Researcher: This site on a gammaproteobacterial ribonuclease H mixes greasy side chains with amides, charges and exposed backbone, so a binder has to cover the former without leaving the latter short of partners.

The target is: MTSSIIRLYTDGSCLKNGADNAPGGWAAVLESGHKQLRISGHATPSTNNSMELQAILEGLKAVQASQQTIHIYTDSAYARNGCKTWRFNWRAKGWLTSNNKPVENQELWQQLDELLDQHEVQLFKVKGHSGHPQNDLADKLAVAAARGRTVREYRQAGDYEYVRPARETETSEEAVQ

The starting minibinder is: VKLSKSERKAIARPAHKKLYKKNKKRLKRLQKELKRLKKTGNKKERKETRDEIHVTLFEIALLEDSLAQ

Backbone model:
């Protein structure tokens, strides 16, 4: 039996990025084989970056079994660079910037760092709608969650439109680990 | 000595079995609770319980895949 890959498609939304008490939403769509979980949540206050991180964090929390192979799809360069590279340097410096201030989103990053280390993780850049319909779904769910409409919904083949995952080869970013 | 991917999975297997049993028990409890809540009329409690059932079902499905390897 070939190794199972868990695919995690994430998006975040902030309705008034930069405003005090900006409402936001996050969404994660997890797929393994023909099984799908859709989860989303509302947050206030929020930023675009914090909602992108929250989506990945909540998606990883939904995977209780350790030592899984997880492919994460996000359009957030901030999340990808942090997960792939920046967290290692931040961890080594005690989660402080060069000015000895807490790294932005420090508590989210500390939680992400712990969960990312439990799995074999790769992150992939999402470039457009036609290539990643699951990220289009995550976007819609995140926007709805920012307005207070959240979901937690498990589906199997026959309960939803199954779309084969996008190719993960030559155009993909390097593995996190 | 650095462990292979196969060795790390083998070491994690007892914990995955324990999680599987825990989630199966949780699912049974949640299903019984949902039956009771259908009689109470409280929409919020029913939704929260259905949400937990959905997440638990996904967790069980992932654990079944992991333990089948």
């Amino acid at each position: 039996m070939t190794s199972s890959i868990i695919r995690l498609y994430t998006d975040g939304s902030c309705l008034k990025n930069g405003a005090d008490n900006a409402p936001g939403g996050w969404a994660a769509v997890l797929e393994s084989g023909h099984k799908q979980l859709r989860i989303s949540g509302h947050a206030t206050p929020s930023t675009n970056n914090s909602m992108e991180l929250q989506a990945i964090l909540e998606g990883l929390k939904a995977v209780q079994a350790s030592q899984q192979t997880i492919h994460i799809y996000t359009d957030s360069a901030y999340a990808r660079n942090g997960c792939k590279t920046w967290r290692f340097n931040w961890r080594a410096k005690g989660w402080l910037t060069s000015n000895n201030k807490p790294v932005e989103n420090q508590e989210l990053w500390q939680q992400l760092d712990e969960l990312l280390d439990q799995h074999e993780v790769q992150l992939f850049k999402v470039k457009g709608h036609s290539g990643h319909p699951q990220n289009d779904l995550a976007d819609k769910l995140a926007v709805a969650a920012a307005r207070g409409r959240t979901v937690r919904e498990y589906r199997q083949a026959g309960d939803y439109e199954y779309v084969r995952p996008a190719r993960e080869t030559e155009t993909s970013e390097e593995a996190v680990q | 000595v650095k462990l292979s991917k196969s060795e790390r999975k083998a070491i994690a297997r007892p914990a995955h079995k324990k999680l599987y049993k825990k989630n199966k028990k949780r699912l049974k409890r949640l299903q019984k609770e949902l039956k009771r809540l259908k009689k109470t009329g409280n929409k919020k409690e029913r939704k929260e319980t259905r949400d937990e059932i959905h997440v638990t079902l996904f967790e069980i499905a992932l654990l079944e895949d992991s333990l089948a390897q």

Modeller: The binder's first helix follows the target's Gln64 to Gln67 loop, while its second crosses strands bearing Ile6, Leu30, Leu37, Arg152 and Tyr154. All structures and binding outcomes here are computed from modelled interfaces, not measured. Each variant is compared with the reference, the best design so far.

Researcher: How would you tag predicted binding for H16N+A61D: better, worse or tied?

Modeller: Worse. In the first helix, Asn16 still touches target Ala65 but lacks histidine's hydrogen bond to the Ser66 backbone. In the second, Asp61 stays against target Lys35 and bonds to Tyr154. Elsewhere, the binder's Lys5 loses its salt bridge to Glu120, and its Arg8 a bond to Gln67. Either mutation could be responsible.

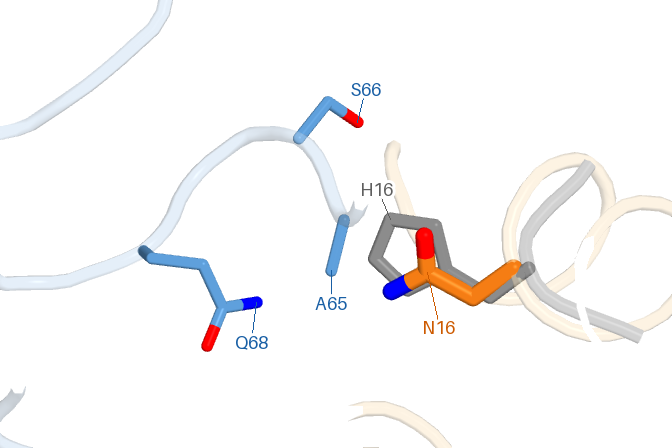
H16N beside target Ala65, Ser66 and Gln68, with the old side chain gray, the new one orange and target residues blue. Each close-up shows one of several predicted models, with close polar atoms joined by dashes; only those that persist from model to model count as bonds in the text.

Researcher: F58W+L62R: keep or toss?

Modeller: Toss; predicted binding worsens. Binder Phe58, in the second helix, lies against target Leu30, Gln36, Leu37 and Tyr154, and tryptophan spreads further. One turn along, Arg62 keeps leucine's contact with target Ile6 but trades Val63 for a hydrogen bond to Gln68. Extra bulk or charge may fit this greasy patch poorly.

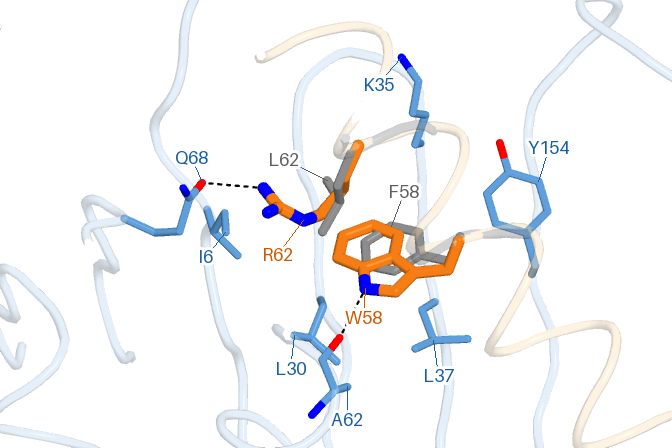
F58W+L62R near target Ile6, Leu30, Leu37, Gln68 and Tyr154, with the old binder laid onto the new pose.

Researcher: Can V55A+F58A be regarded as beneficial for engaging the target?

Modeller: No, it is predicted to be severely detrimental. Binder Val55 normally rests on target Arg152, next to the patch under Phe58. With both cut to methyl groups, no reliable bound arrangement emerges, plausibly because too little nonpolar surface remains.

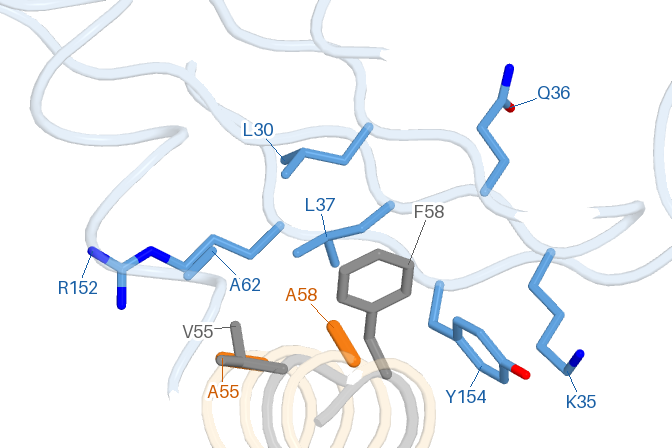
V55A+F58A laid onto the earlier design's pose, near target Leu30, Leu37, Arg152 and Tyr154.

Researcher: Would F58V+E59Y bind less or more avidly than the reference?

Modeller: Far less avidly, by prediction, and its placement is uncertain. Valine probably cannot reach across the patch as Phe58 does. Tyrosine also replaces binder Glu59, which bonds to the backbone of target Gln64, so the blame cannot be divided.

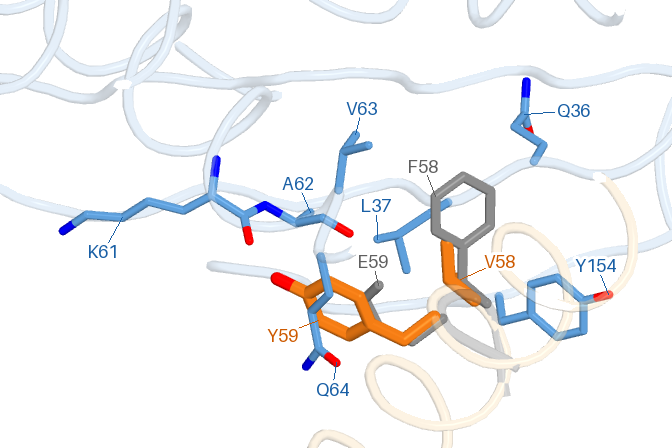
F58V+E59Y laid onto the earlier design's pose, near target Leu37, Gln64 and Tyr154.

Researcher: Is R8K+D65V expected to bind worse?

Modeller: No, about equally. In the first helix, Lys8 touches target Gln67 without arginine's hydrogen bond. Near the binder's end, Val65 exchanges aspartate's salt bridge to Lys35 for contact with target Ser4. Those polar links seem dispensable, perhaps because water competes for them.

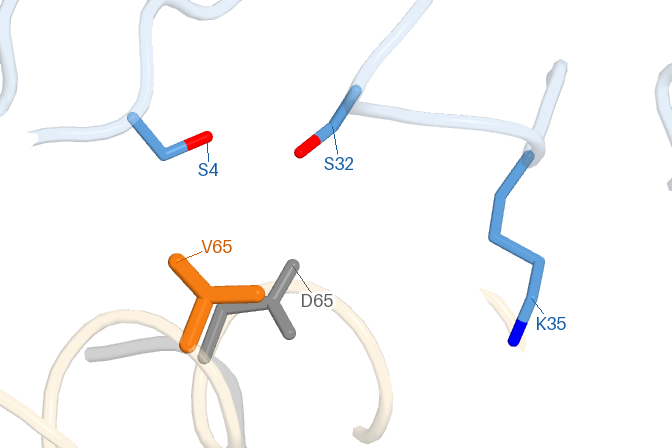
D65V with target Ser4, Ser32 and Lys35.

Researcher: Does F58M+L62Q make this a better binder?

Modeller: No, a much worse one in the prediction, with no dependable docking. A flexible chain replaces the ring at binder position 58, and a polar amide replaces the leucine facing target Ile6 and Val63. Both could weaken the hydrophobic centre.

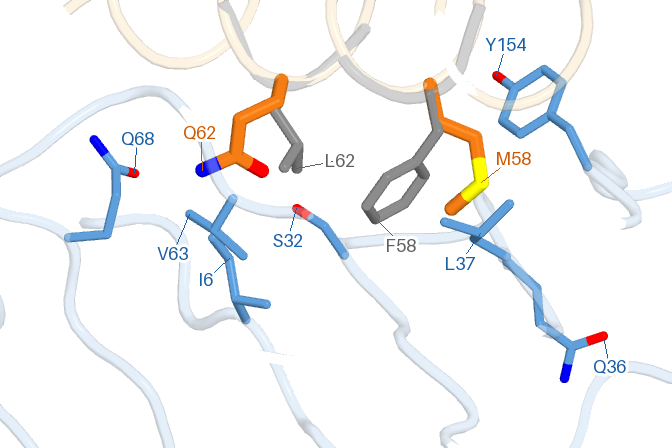
F58M+L62Q laid onto the earlier design's pose, near target Ile6, Leu37, Val63 and Tyr154.

Researcher: What is the predicted tag for E59Q+L62V: better, worse or tied?

Modeller: Better, so it becomes the reference. Binder Gln59 stays against target Gln64 without the backbone bond, and Val62 keeps Ile6 but leaves Val63. Meanwhile, binder Ala12 reaches Gln67 and Phe58 reaches Ser32. A smaller hydrophobe might let the helices settle differently, though the contacts alone do not explain the gain.

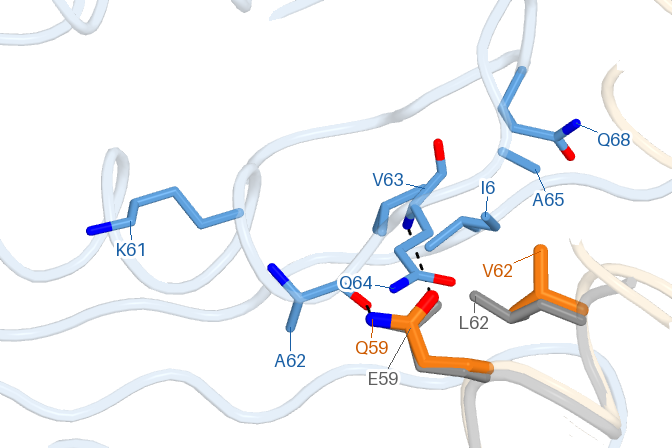
E59Q+L62V with target Ile6, Val63 and Gln64.

Researcher: Keep or toss L19N+D51L?

Modeller: Toss; predicted binding falls sharply. In the first helix, Asn19 swaps leucine's packing on target Gln64 for a bond to its backbone. In the second, Leu51 touches target Arg152 as aspartate did, and binder Glu48 and Glu52 gain salt bridges to that arginine. The new links evidently do not make up for losing the leucine, the acid or both.

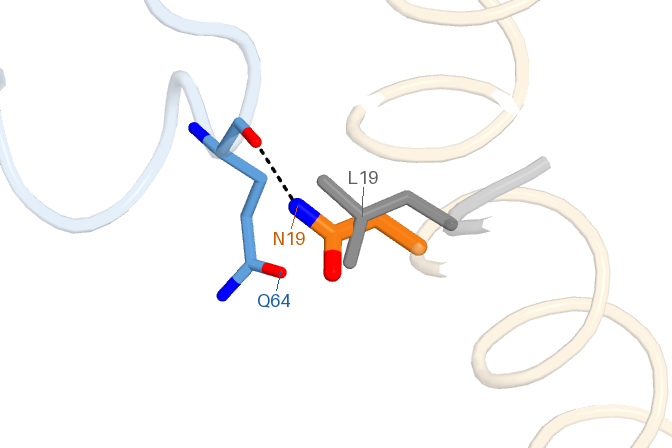
L19N beside target Gln64.

Researcher: Is R26S+V55T beneficial for engagement?

Modeller: No, it is computed to be inconsequential. Binder Arg26 only grazes target Gln64, and serine makes no lasting contact. Thr55, shaped much like valine, hydrogen-bonds to target Arg152, while binder His16 loses a bond to Ser66. Position 55 seems to tolerate a hydroxyl, and the reference stands.

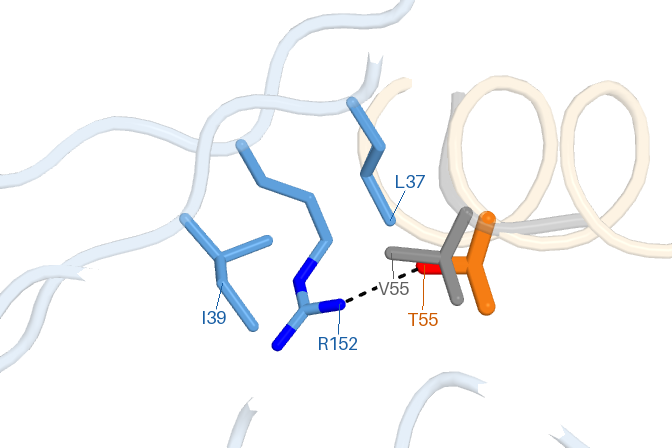
V55T with target Leu37, Ile39 and Arg152.

Researcher: Should I expect D51K+H54W to bind less or more avidly?

Modeller: Far less avidly, the predictions say. Binder Lys51 brings positive charge beside target Arg152. Trp54 covers Arg152, Glu153 and Tyr154 as histidine did, but drops the bond to the Tyr154 backbone. Repulsion and an unsatisfied backbone group are both plausible costs.

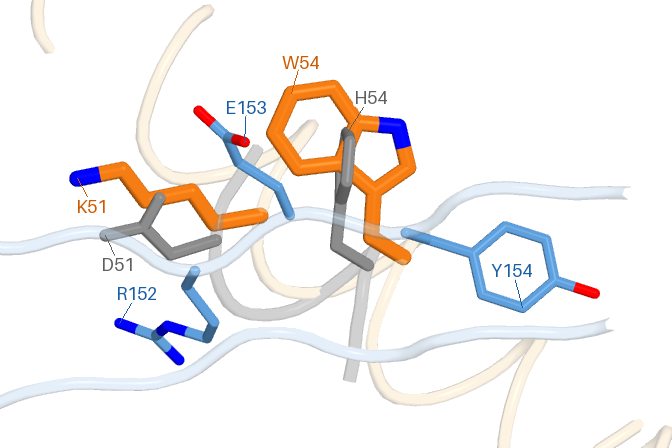
D51K+H54W against target Arg152, Glu153 and Tyr154.

Researcher: Is K5T+Q59E going to bind worse?

Modeller: No, about equally in the model. At the binder's tip, Thr5 bonds to target Glu120, where lysine touched Glu120 and bonded to Thr69. The restored Glu59 bonds to target Gln64, while binder His16 loses a bond to Ser66. This hints that Val62 mattered more than Gln59 earlier, though the threonine clouds the comparison.

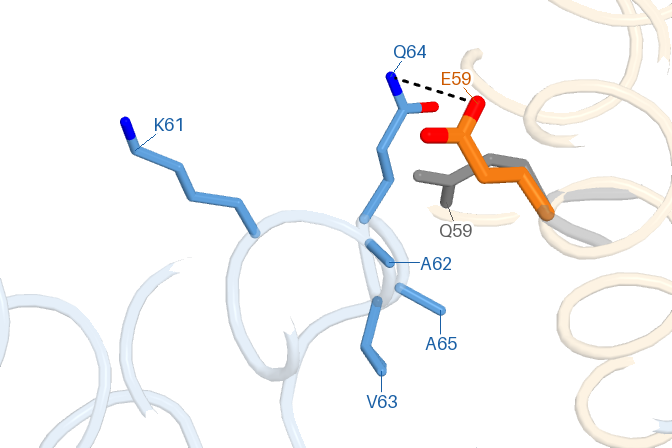
Q59E beside target Val63, Gln64 and Ala65.

Researcher: Does R8K+R26K make a better binder?

Modeller: No, it is predicted to be no different. Binder Lys8 keeps touching target Gln67 but gives up arginine's hydrogen bond there and its salt bridge to Glu120. Lys26 has no stable partner, and binder Gln59 gains a bond to Gln64. Again, neither arginine looks essential.

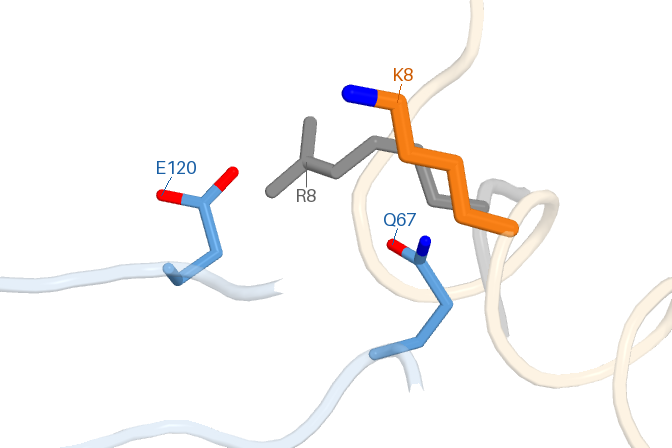
R8K with target Gln67 and Glu120.

Researcher: Which predicted tag fits H16N+D65Q: better, worse or tied?

Modeller: Tied. This time binder Asn16 keeps both the Ala65 contact and the Ser66 backbone bond, losing only the other bond to that serine. Binder Asp65 bonds to target Ser32 in this reference, and glutamine does too, adding packing and a backbone bond. Since asparagine can be tolerated, A61D becomes the likelier culprit in the first variant, although the backgrounds differ.

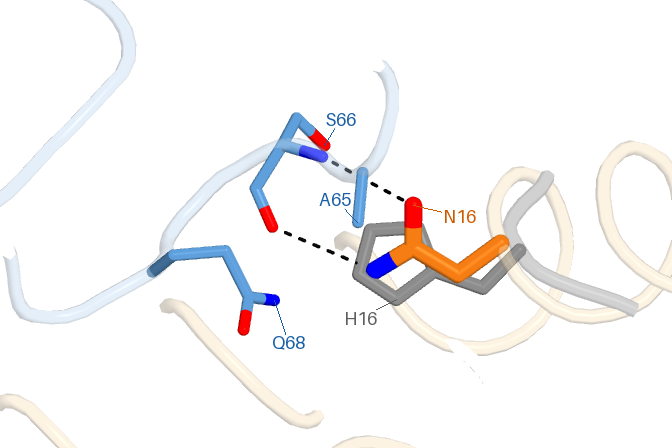
H16N with target Ala65, Ser66 and Gln68.

Researcher: K5L+K47R: keep or toss?

Modeller: Keep; predicted binding improves, making this the reference. Binder Leu5 gives up the bond to target Thr69 and lies against Gln67 and Glu120, perhaps covering their methylene groups. In the second helix, Lys47 hardly reached target Thr150, whereas arginine bonds to its backbone. Binder Lys9 also replaces Ala12 against Gln67. Either end of the interface could supply the gain.

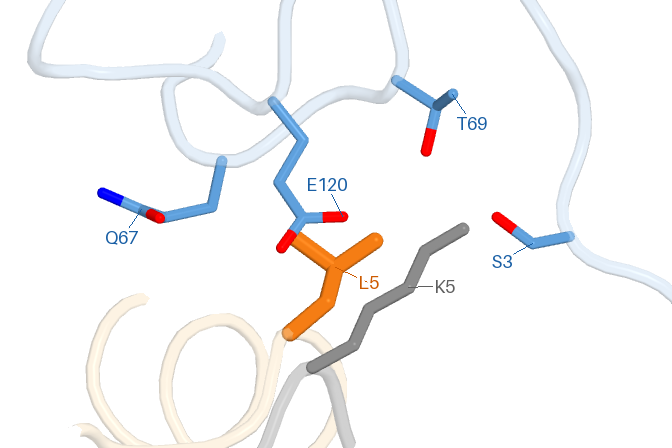
K5L among target Ser3, Gln67, Thr69 and Glu120.

Researcher: Can L19A+L57E be considered beneficial?

Modeller: No, it is predicted to be detrimental. Binder Ala19 falls short of target Gln64, which leucine covered. Glu57 still touches target Tyr154, but sets a carboxylate where leucine offered a nonpolar surface to the ring. Both mutations may weaken packing.

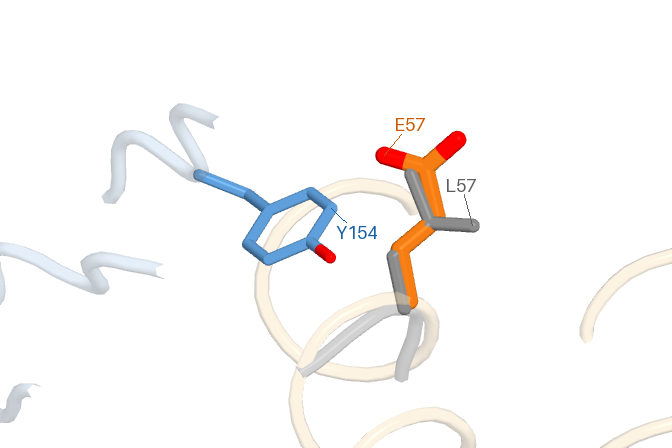
L57E beside target Tyr154.

Researcher: Which design comes out best overall?

Modeller: The one carrying K5L+K47R+E59Q+L62V. It is predicted to bind far better than the start, with a confidently modelled interface.

Its sequence is: VKLSLSERKAIARPAHKKLYKKNKKRLKRLQKELKRLKKTGNKKERRETRDEIHVTLFQIAVLEDSLAQ

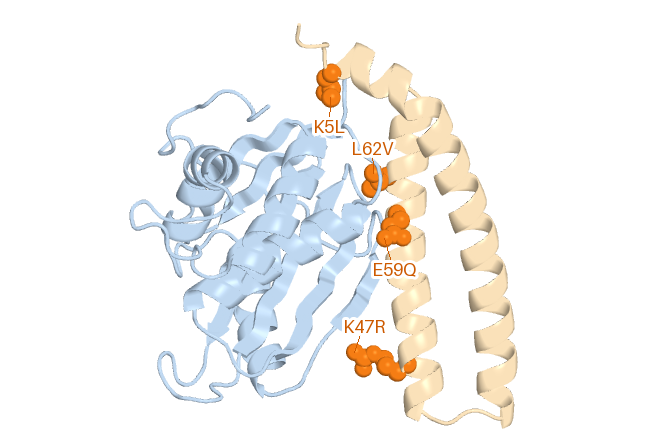
The final complex, with the target pale blue, the binder pale orange and side chains that differ from the start as orange spheres.

Researcher: What does this target want from a binder?

Modeller: The predictions favor a hydrophobic centre, with binder Phe58 over target Leu30, Leu37 and Tyr154, and compact Val62 against Ile6. Around it they favor binder Leu19 on Gln64, Leu57 on Tyr154, Asp51 near Arg152, and His54 bonded to the Tyr154 backbone. At the ends, they favor binder Leu5 against Gln67 and Glu120 together with Arg47 reaching the Thr150 backbone. Binder positions 8, 26 and 65 look permissive, and 16, 55 and 59 accept the similar side chains that tied.

The predictions argue against replacing Phe58, putting a long polar side chain at 62, removing the acid at 51 or stripping the leucines at 19 and 57. Because mutations come in pairs, these single-position lessons remain inferences. Avoid trading nonpolar packing for extra hydrogen bonds or salt bridges on trust, since several variants gain such links and still fare worse in the model.